Interviewer: Which surface of the target, spore-associated protein A from Actinomycetes, does the binder cover?

Designer: A face of strands and neighbouring loops, where hydrophobic side chains lie beside charged ones. An 89-residue minibinder meets it mainly through its first and third helices. All structures and binding effects here are computed rather than measured, and may be mistaken.

Interviewer: The target sequence is: MKRSSRVAILASATAMAASGIAVTAPSAYAHSESELPGICGSSSYFIVNDGGGIGGKAKRPVTTPSGARWGYVYLLYSNSTGKNCVVTLKTTYHGTPSLTVAELRVQDGDRPVDKGDYTHYADVQGNAAGRCVSYRGIIWDPKNSVMASGGRSSWGNCG

The starting binder is: MSFREFIEEINEEYWDLEYEHEKLSISEKIEKAIKFLEKQYEKLKKEGKSSGEFEKFFEYMEYFFSRLLGGDKNAKKLVKKQIKKLKEE

Structure prediction before any mutation:
């Protein structure tokens, strides 16, 4: 009998069912920061330092003109690949499709963008080895009437 | 173009402004902010947008310029004065 495989699956499903029904219904906690390396495509990604970011980390609020926070934008880096990753993570409107943008800009280089009507996040990677970067996140409401924006427009993380 | 598309275009032009002008003096930033505001306002007028869309436009201009002017109180006041002038037009 293969119950140990199903018990591991059932325990995972039970934990999701117990927490997923009550916890994930609120838009504020759609995805945690522990999921960011996987979103970027590798466990080697980590959130870099940014002196103007929350807690000194490359985490900046994505806010409307009125100051409402609809999510966060993050800058991550992988030592193993030398790539940067930008993730725009929705909290408000999590689970509802709306225009979501993640953008990395490499000084004297590429400006990769991920843009679409996403339910949870946008993410983009780029190679900036030895160059400075900036990063930006955008979240629109589902009715396309209000734009929230955040990020760091100045150059940084120049390693 | 739709209002969303208009704001997206403004945001792209504004973000490029911030990159190009990181080393500008505050007086140069004020001048560029006012020119940017007037350029986008003329585009909005040609589009025949509603009074509600003009109100949102000015809200977005203040939102963008608060980042450009780096908290300089006098610079923000000058740009807000120009916004008020255009609103009364």
């Amino acid at each position: 009998m293969k119950r140990s495989s199903r018990v591991a699956i059932l325990a995972s499903a039970t934990a999701m069912a117990a927490s997923g029904i009550a916890v994930t219904a609120p838009s504020a906690y759609a995805h945690s920061e522990s999921e960011l390396p996987g979103i970027c495509g590798s466990s080697s990604y980590f959130i870099v330092n940014d002196g103007g970011g929350i807690g000194g980390k490359a985490k900046r609020p994505v806010t409307t003109p009125s100051g409402a926070r609809w999510g966060y934008v993050y800058l991550l880096y992988s030592n193993s690949t030398g790539k940067n990753c930008v993730v725009t993570l929705k909290t408000t409107y999590h689970g509802t499709p709306s225009l979501t943008v993640a953008e990395l800009r490499v000084q004297d280089g590429d400006r990769p963008v991920d843009k679409g009507d996403y339910t949870h996040y946008a993410d983009v990677q780029g190679n900036a080895a030895g160059r400075c970067v900036s990063y930006r996140g955008i979240i629109w409401d589902p009715k396309n009437s209000v734009m929230a924006s955040g990020g760091r427009s100045s150059w940084g993380n120049c390693g | 173009m739709s209002f969303r598309e208009f704001i997206e275009e403004i945001n792209e032009e504004y973000w490029d402004l911030e990159y190009e002008h990181e080393k500008l003096s505050i007086s140069e930033k004020i001048e560029k902010a006012i020119k940017f505001l007037e350029k986008q306002y003329e585009k909005l007028k040609k589009e025949g947008k509603s009074s509600g869309e003009f109100e949102k436009f000015f809200e977005y201009m203040e939102y963008f310029f608060s980042r450009l002017l780096g908290g300089d109180k006098n610079a923000k006041k000058l740009v807000k004065k120009q916004i008020k002038k255009l609103k009364e037009e």

Each candidate puts substitutions into the running best, initially this binder. Does W15Y, in helix 1, leave binding intact?

Designer: No, it is predicted to impair binding. W15 rests against the target's R105, Y135, R136 and S153, whereas the tyrosine candidate has no reliable placement. Its hydroxyl may suit the site poorly, but there are no contacts to confirm that.

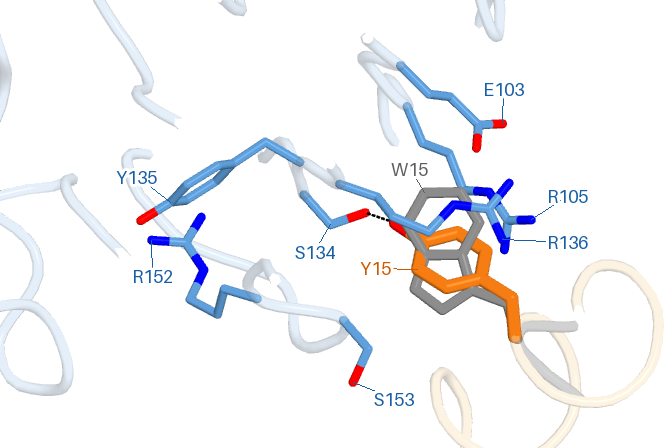
W15Y near target R105, Y135, R136 and S153, with the old side chain gray, the new one orange and target residues blue. In every panel, a dashed line is a polar contact in that particular model; the discussion ignores those that don't recur across predictions.

Interviewer: Is binding preserved, improved or reduced following Y19Q with E62L?

Designer: Greatly improved, in the prediction. Y19, in helix 1, only leans on target W155. Glutamine keeps that contact and hydrogen-bonds to target R105, S134 and the S153 backbone, as an amide can both donate and accept. Position 62, in helix 3, has no lasting target contact either way. Glutamine is the likelier cause, though the pair cannot be separated. Both enter the running best.

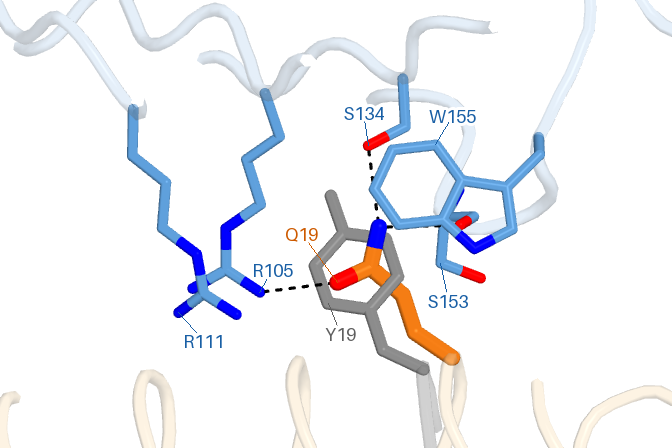
Y19Q near target R105, S134, S153 and W155.

Interviewer: Does the R4N candidate lose or gain affinity?

Designer: Neither, as modelled, so the running best stands. R4, early in helix 1, lies against target L99, W140 and N144. Asparagine gives up L99 but keeps W140 and hydrogen-bonds to the N144 backbone, which may compensate for its shorter reach.

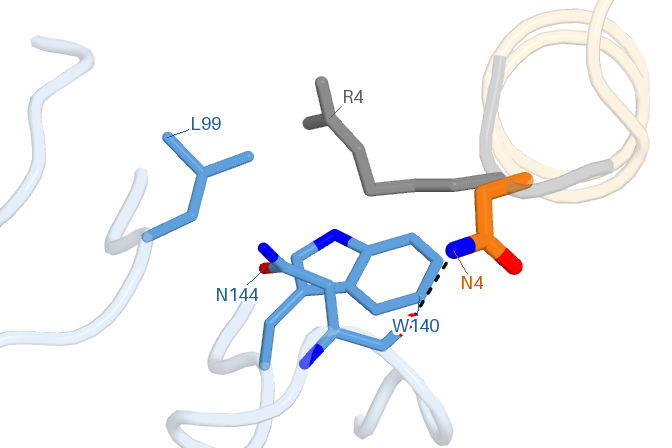
R4N near target L99, W140 and N144.

Interviewer: Does binding hold up with R4W?

Designer: No, it is predicted to weaken. Tryptophan touches target W140, N144 and S145 but leaves L99, and the binder's W15 shifts off target R105. Since asparagine also leaves L99, the trouble may instead be accommodating a bulky, rigid ring.

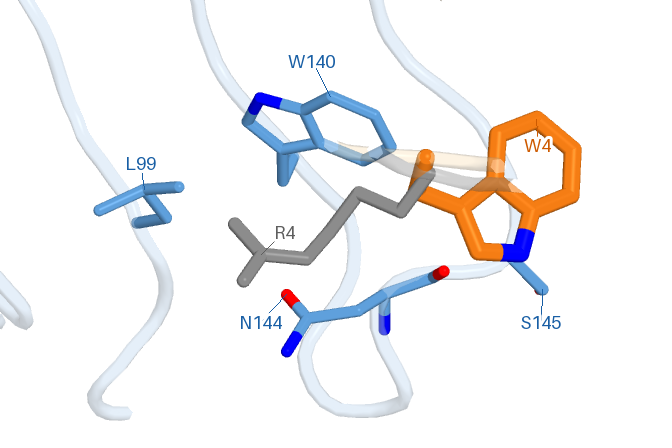
R4W near target L99, W140, N144 and S145.

Interviewer: What becomes of binding following N11Y?

Designer: It is predicted to improve. From the middle of helix 1, N11 reaches only target M147. Tyrosine extends across R136, I138 and S149 as well, probably covering hydrophobic surface that the small amide leaves open. Y11 joins the running best.

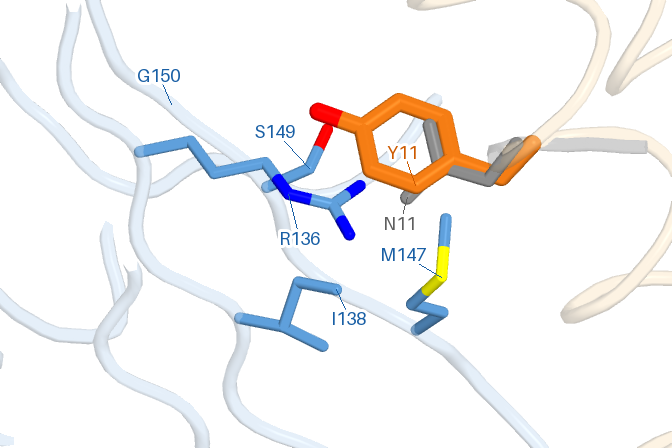
N11Y near target R136, I138, M147 and S149.

Interviewer: Is affinity lost or gained with W15Q and Y60L together?

Designer: The model shows a large loss. W15 now spans target R105, R136 and G151 through S153, of which glutamine retains only R136. In helix 3, Y60 sits against target P65 and M147 and hydrogen-bonds to the M147 backbone. Leucine cannot make that bond and only grazes both residues. Either substitution could contribute.

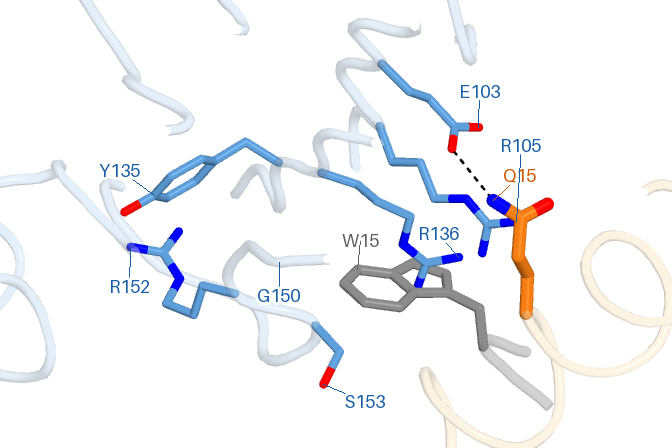
W15Q near target R105, R136, R152 and S153.

Interviewer: Does Y63V leave binding intact?

Designer: No, computed binding declines. Y63, in helix 3, hydrogen-bonds to the target's T63 backbone and to S149 while lying over T64 and P65. Valine keeps only P65, presumably because it lacks both the reach and the hydroxyl.

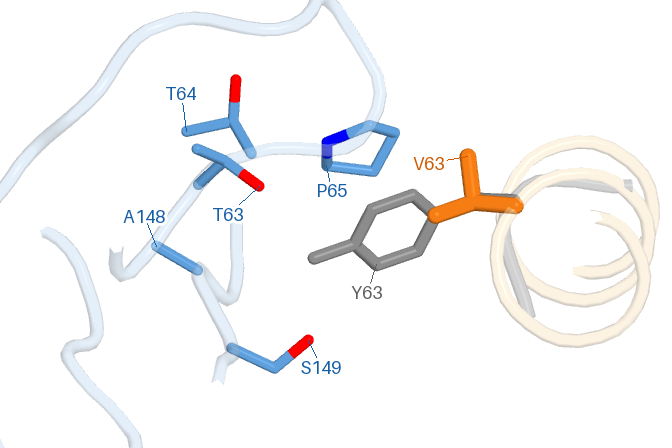
Y63V near target T63, T64, P65 and S149.

Interviewer: Is binding preserved, improved or reduced following Y60H?

Designer: Preserved, by prediction, and the running best keeps tyrosine. Histidine no longer packs against target M147, but it retains P65 and the hydrogen bond to the M147 backbone. A ring that can donate that bond seems sufficient.

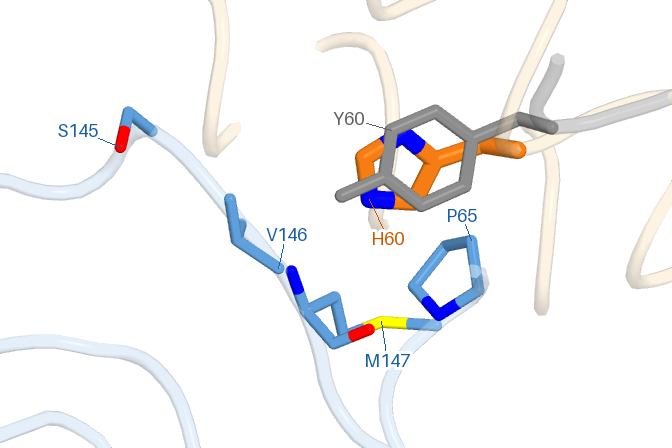
Y60H near target P65 and M147.

Interviewer: Does the R67N candidate lose or gain affinity?

Designer: Predicted affinity is about the same, so arginine stays. R67, in helix 3, hydrogen-bonds to the target's G151 backbone, while asparagine makes no persistent contact. That bond apparently adds little, perhaps because fixing a long, flexible side chain has its own cost.

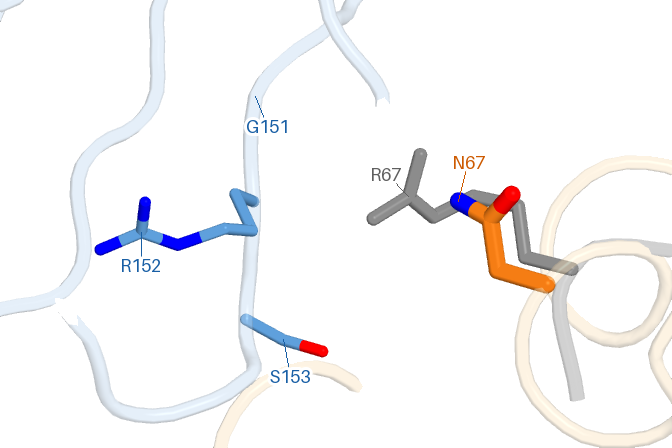
R67N near target G151, R152 and S153.

Interviewer: Does binding survive Q19W with E22L?

Designer: No, it is predicted to suffer badly. Q19 supplies hydrogen bonds to target R105, S134 and S153, and E22, in the loop after helix 1, touches target S154. With both replaced, the binder's position becomes uncertain. Disrupting glutamine's network is a plausible cause, but leucine may share responsibility.

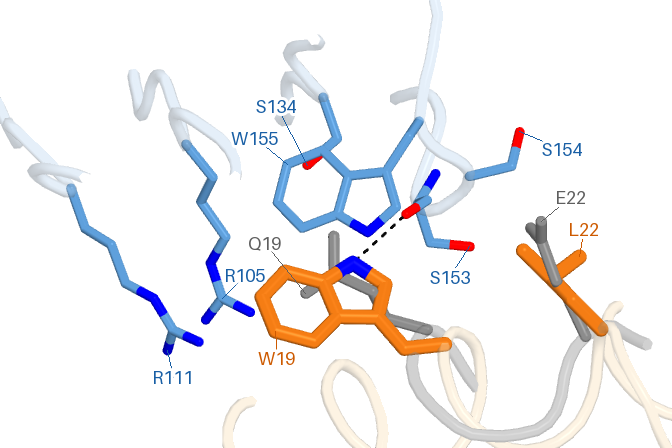
Q19W and E22L near target R105, S134, S153, S154 and W155.

Interviewer: How does binding fare following Q19S with Y60L?

Designer: It is reduced in the model. Serine still touches target S153 but seems too short for glutamine's hydrogen bonds. Leucine keeps target P65 and loses M147, including the backbone bond. Both remove polar contacts, so I cannot assign the decline to either alone.

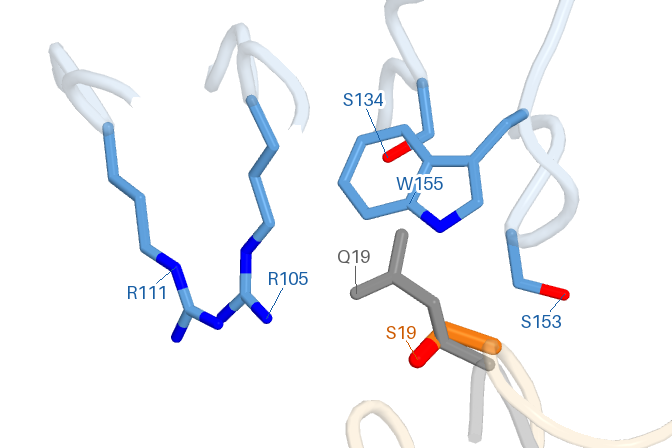
Q19S near target R105, S134, S153 and W155.

Interviewer: Does F64L bring a loss or a gain in affinity?

Designer: A predicted loss. F64, in helix 3, rests on target M147, and leucine has no stable target contact. Methionine packs well against aromatic rings, so hydrophobicity without the ring's reach is probably insufficient.

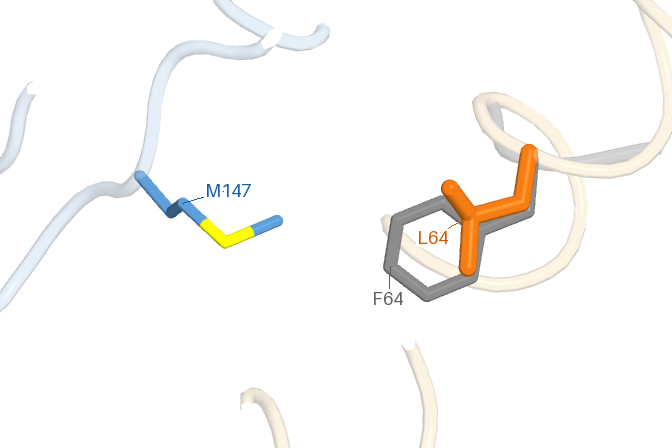
F64L near target M147.

Interviewer: Does E8K leave binding intact?

Designer: No, predicted binding falls sharply. E8, in helix 1, forms a salt bridge with target K115 and lies against W140. Lysine keeps the W140 contact but places a positive charge beside K115, likely turning attraction into repulsion.

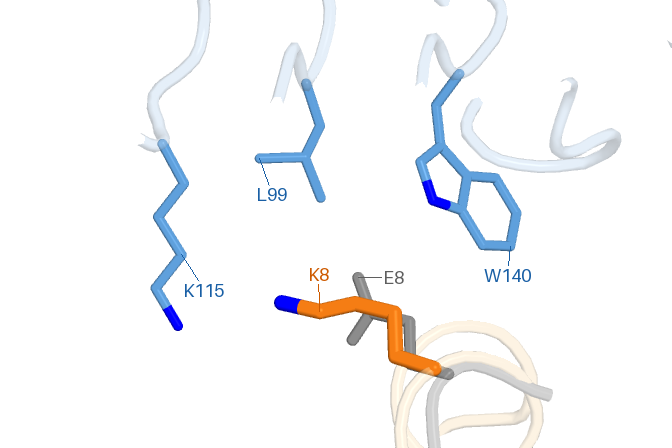
E8K near target L99, K115 and W140.

Interviewer: Is binding preserved, improved or reduced following F64R?

Designer: Greatly reduced, as computed. The ring against target M147 is gone, and the candidate has no dependable bound arrangement. Burying a charge there would be costly, which may be why arginine fares worse than leucine.

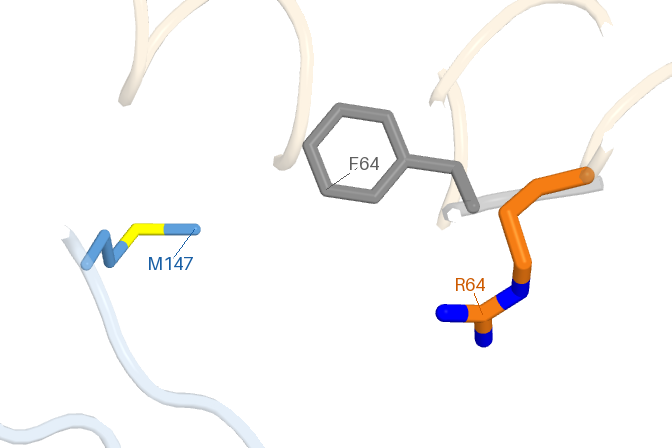
F64R near target M147.

Interviewer: Does W15Q alone lose or gain affinity?

Designer: It loses affinity in the prediction. Glutamine only brushes target R105, R136 and S153, where tryptophan offers a broad face. The decline is smaller than with Y60L added to the same running best, suggesting that Y60L carries its own cost.

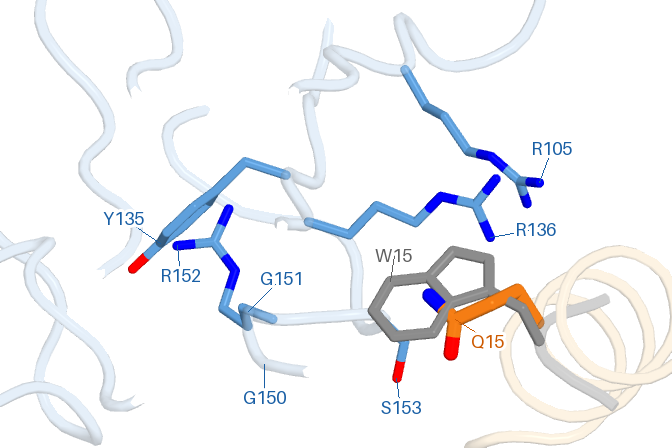
W15Q near target R105, R136, R152 and S153.

Interviewer: Does binding hold up with W15F?

Designer: Yes, and it is predicted to improve. Phenylalanine keeps target R105, R136, R152 and S153, dropping G151. Aromatic faces pair well with arginine, and a compact ring without tyrosine's hydroxyl may fit best, although tyrosine's result comes from the starting binder. The contacts alone don't explain the gain, especially as binder E12 loses its salt bridges to target R105 and R136. F15 is carried forward.

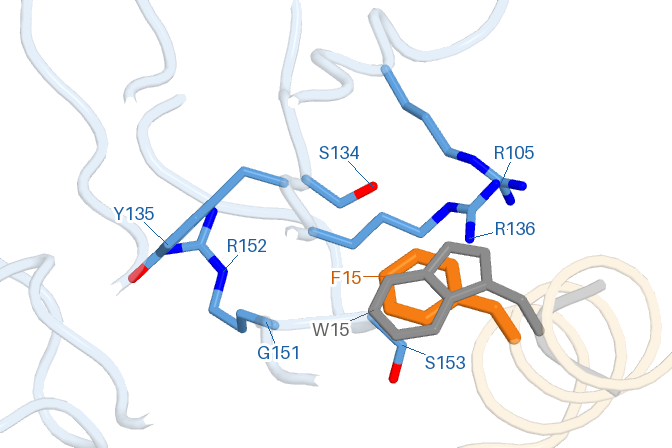
W15F near target R105, R136, R152 and S153.

Interviewer: What happens to binding following E8M?

Designer: It improves in the model. Methionine gives up glutamate's salt bridge to target K115 and hydrogen bond to W140, but nestles against L99, I138 and W140. Binder E12 also regains its salt bridges. Hydrophobic packing apparently outweighs the lost charge pair, without the repulsion lysine brings. M8 enters the running best.

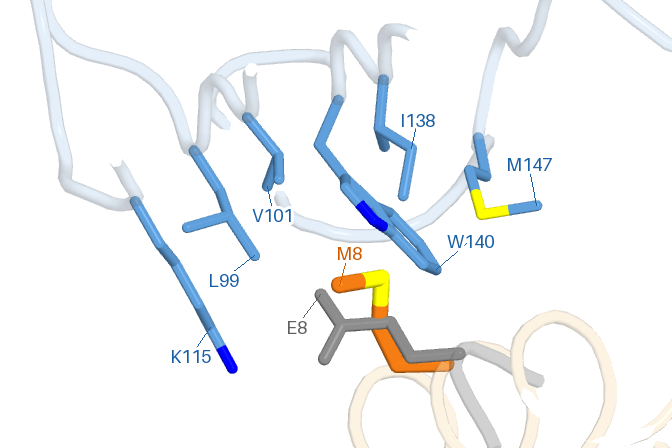
E8M near target L99, K115, I138 and W140.

Interviewer: Does the D16V candidate lose or gain affinity?

Designer: It is predicted to lose affinity. D16, in helix 1, forms salt bridges with target R105 and R111. Valine scarcely reaches either, and binder Q19 loses its hydrogen bond to R105. Binder E12 picks up R111, but that seems not to compensate.

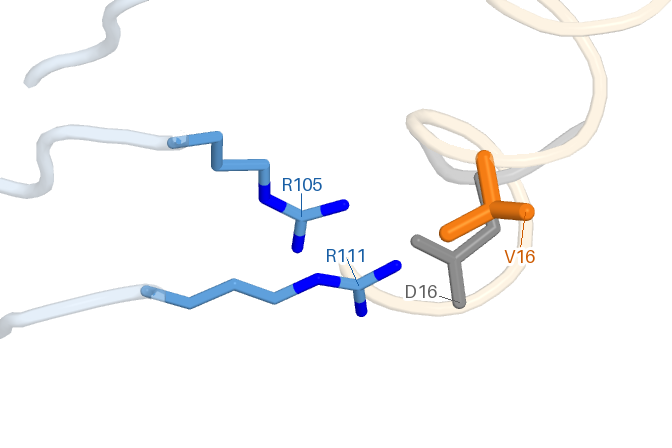
D16V near target R105 and R111.

Interviewer: Which design is best overall?

Designer: The one carrying E8M, N11Y, W15F, Y19Q and E62L. It is predicted to bind far better than the start, with a confidently modelled interface.

Its sequence is: MSFREFIMEIYEEYFDLEQEHEKLSISEKIEKAIKFLEKQYEKLKKEGKSSGEFEKFFEYMLYFFSRLLGGDKNAKKLVKKQIKKLKEE

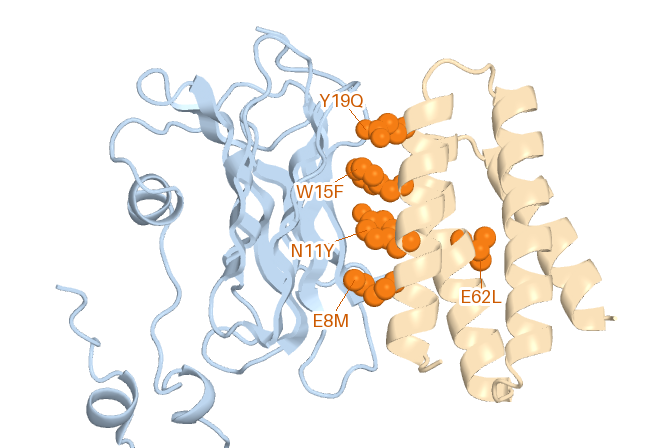
The final complex, with the target pale blue, the binder pale orange and side chains that differ from the start as orange spheres.

Interviewer: What does this target want from a binder?

Designer: The predictions favor hydrophobic cover over the target's L99, I138, W140 and M147, supplied by the binder's I7, M8, Y11 and F64. Beside the target's arginines, they favor phenylalanine at binder position 15, a negative charge at 16 and, probably, glutamine's hydrogen bonds at 19. Along the target's P65, M147 and S149, they favor hydrogen-bonding rings: tyrosine or histidine at binder position 60, and tyrosine at 63. Binder positions 4 and 67 tolerate asparagine.

They disfavor a positive charge at binder position 8, arginine or leucine at 64, tryptophan at 4, tyrosine or glutamine at 15, and small aliphatic side chains in place of the hydrogen bonds and salt bridges at 16, 63 and probably 60.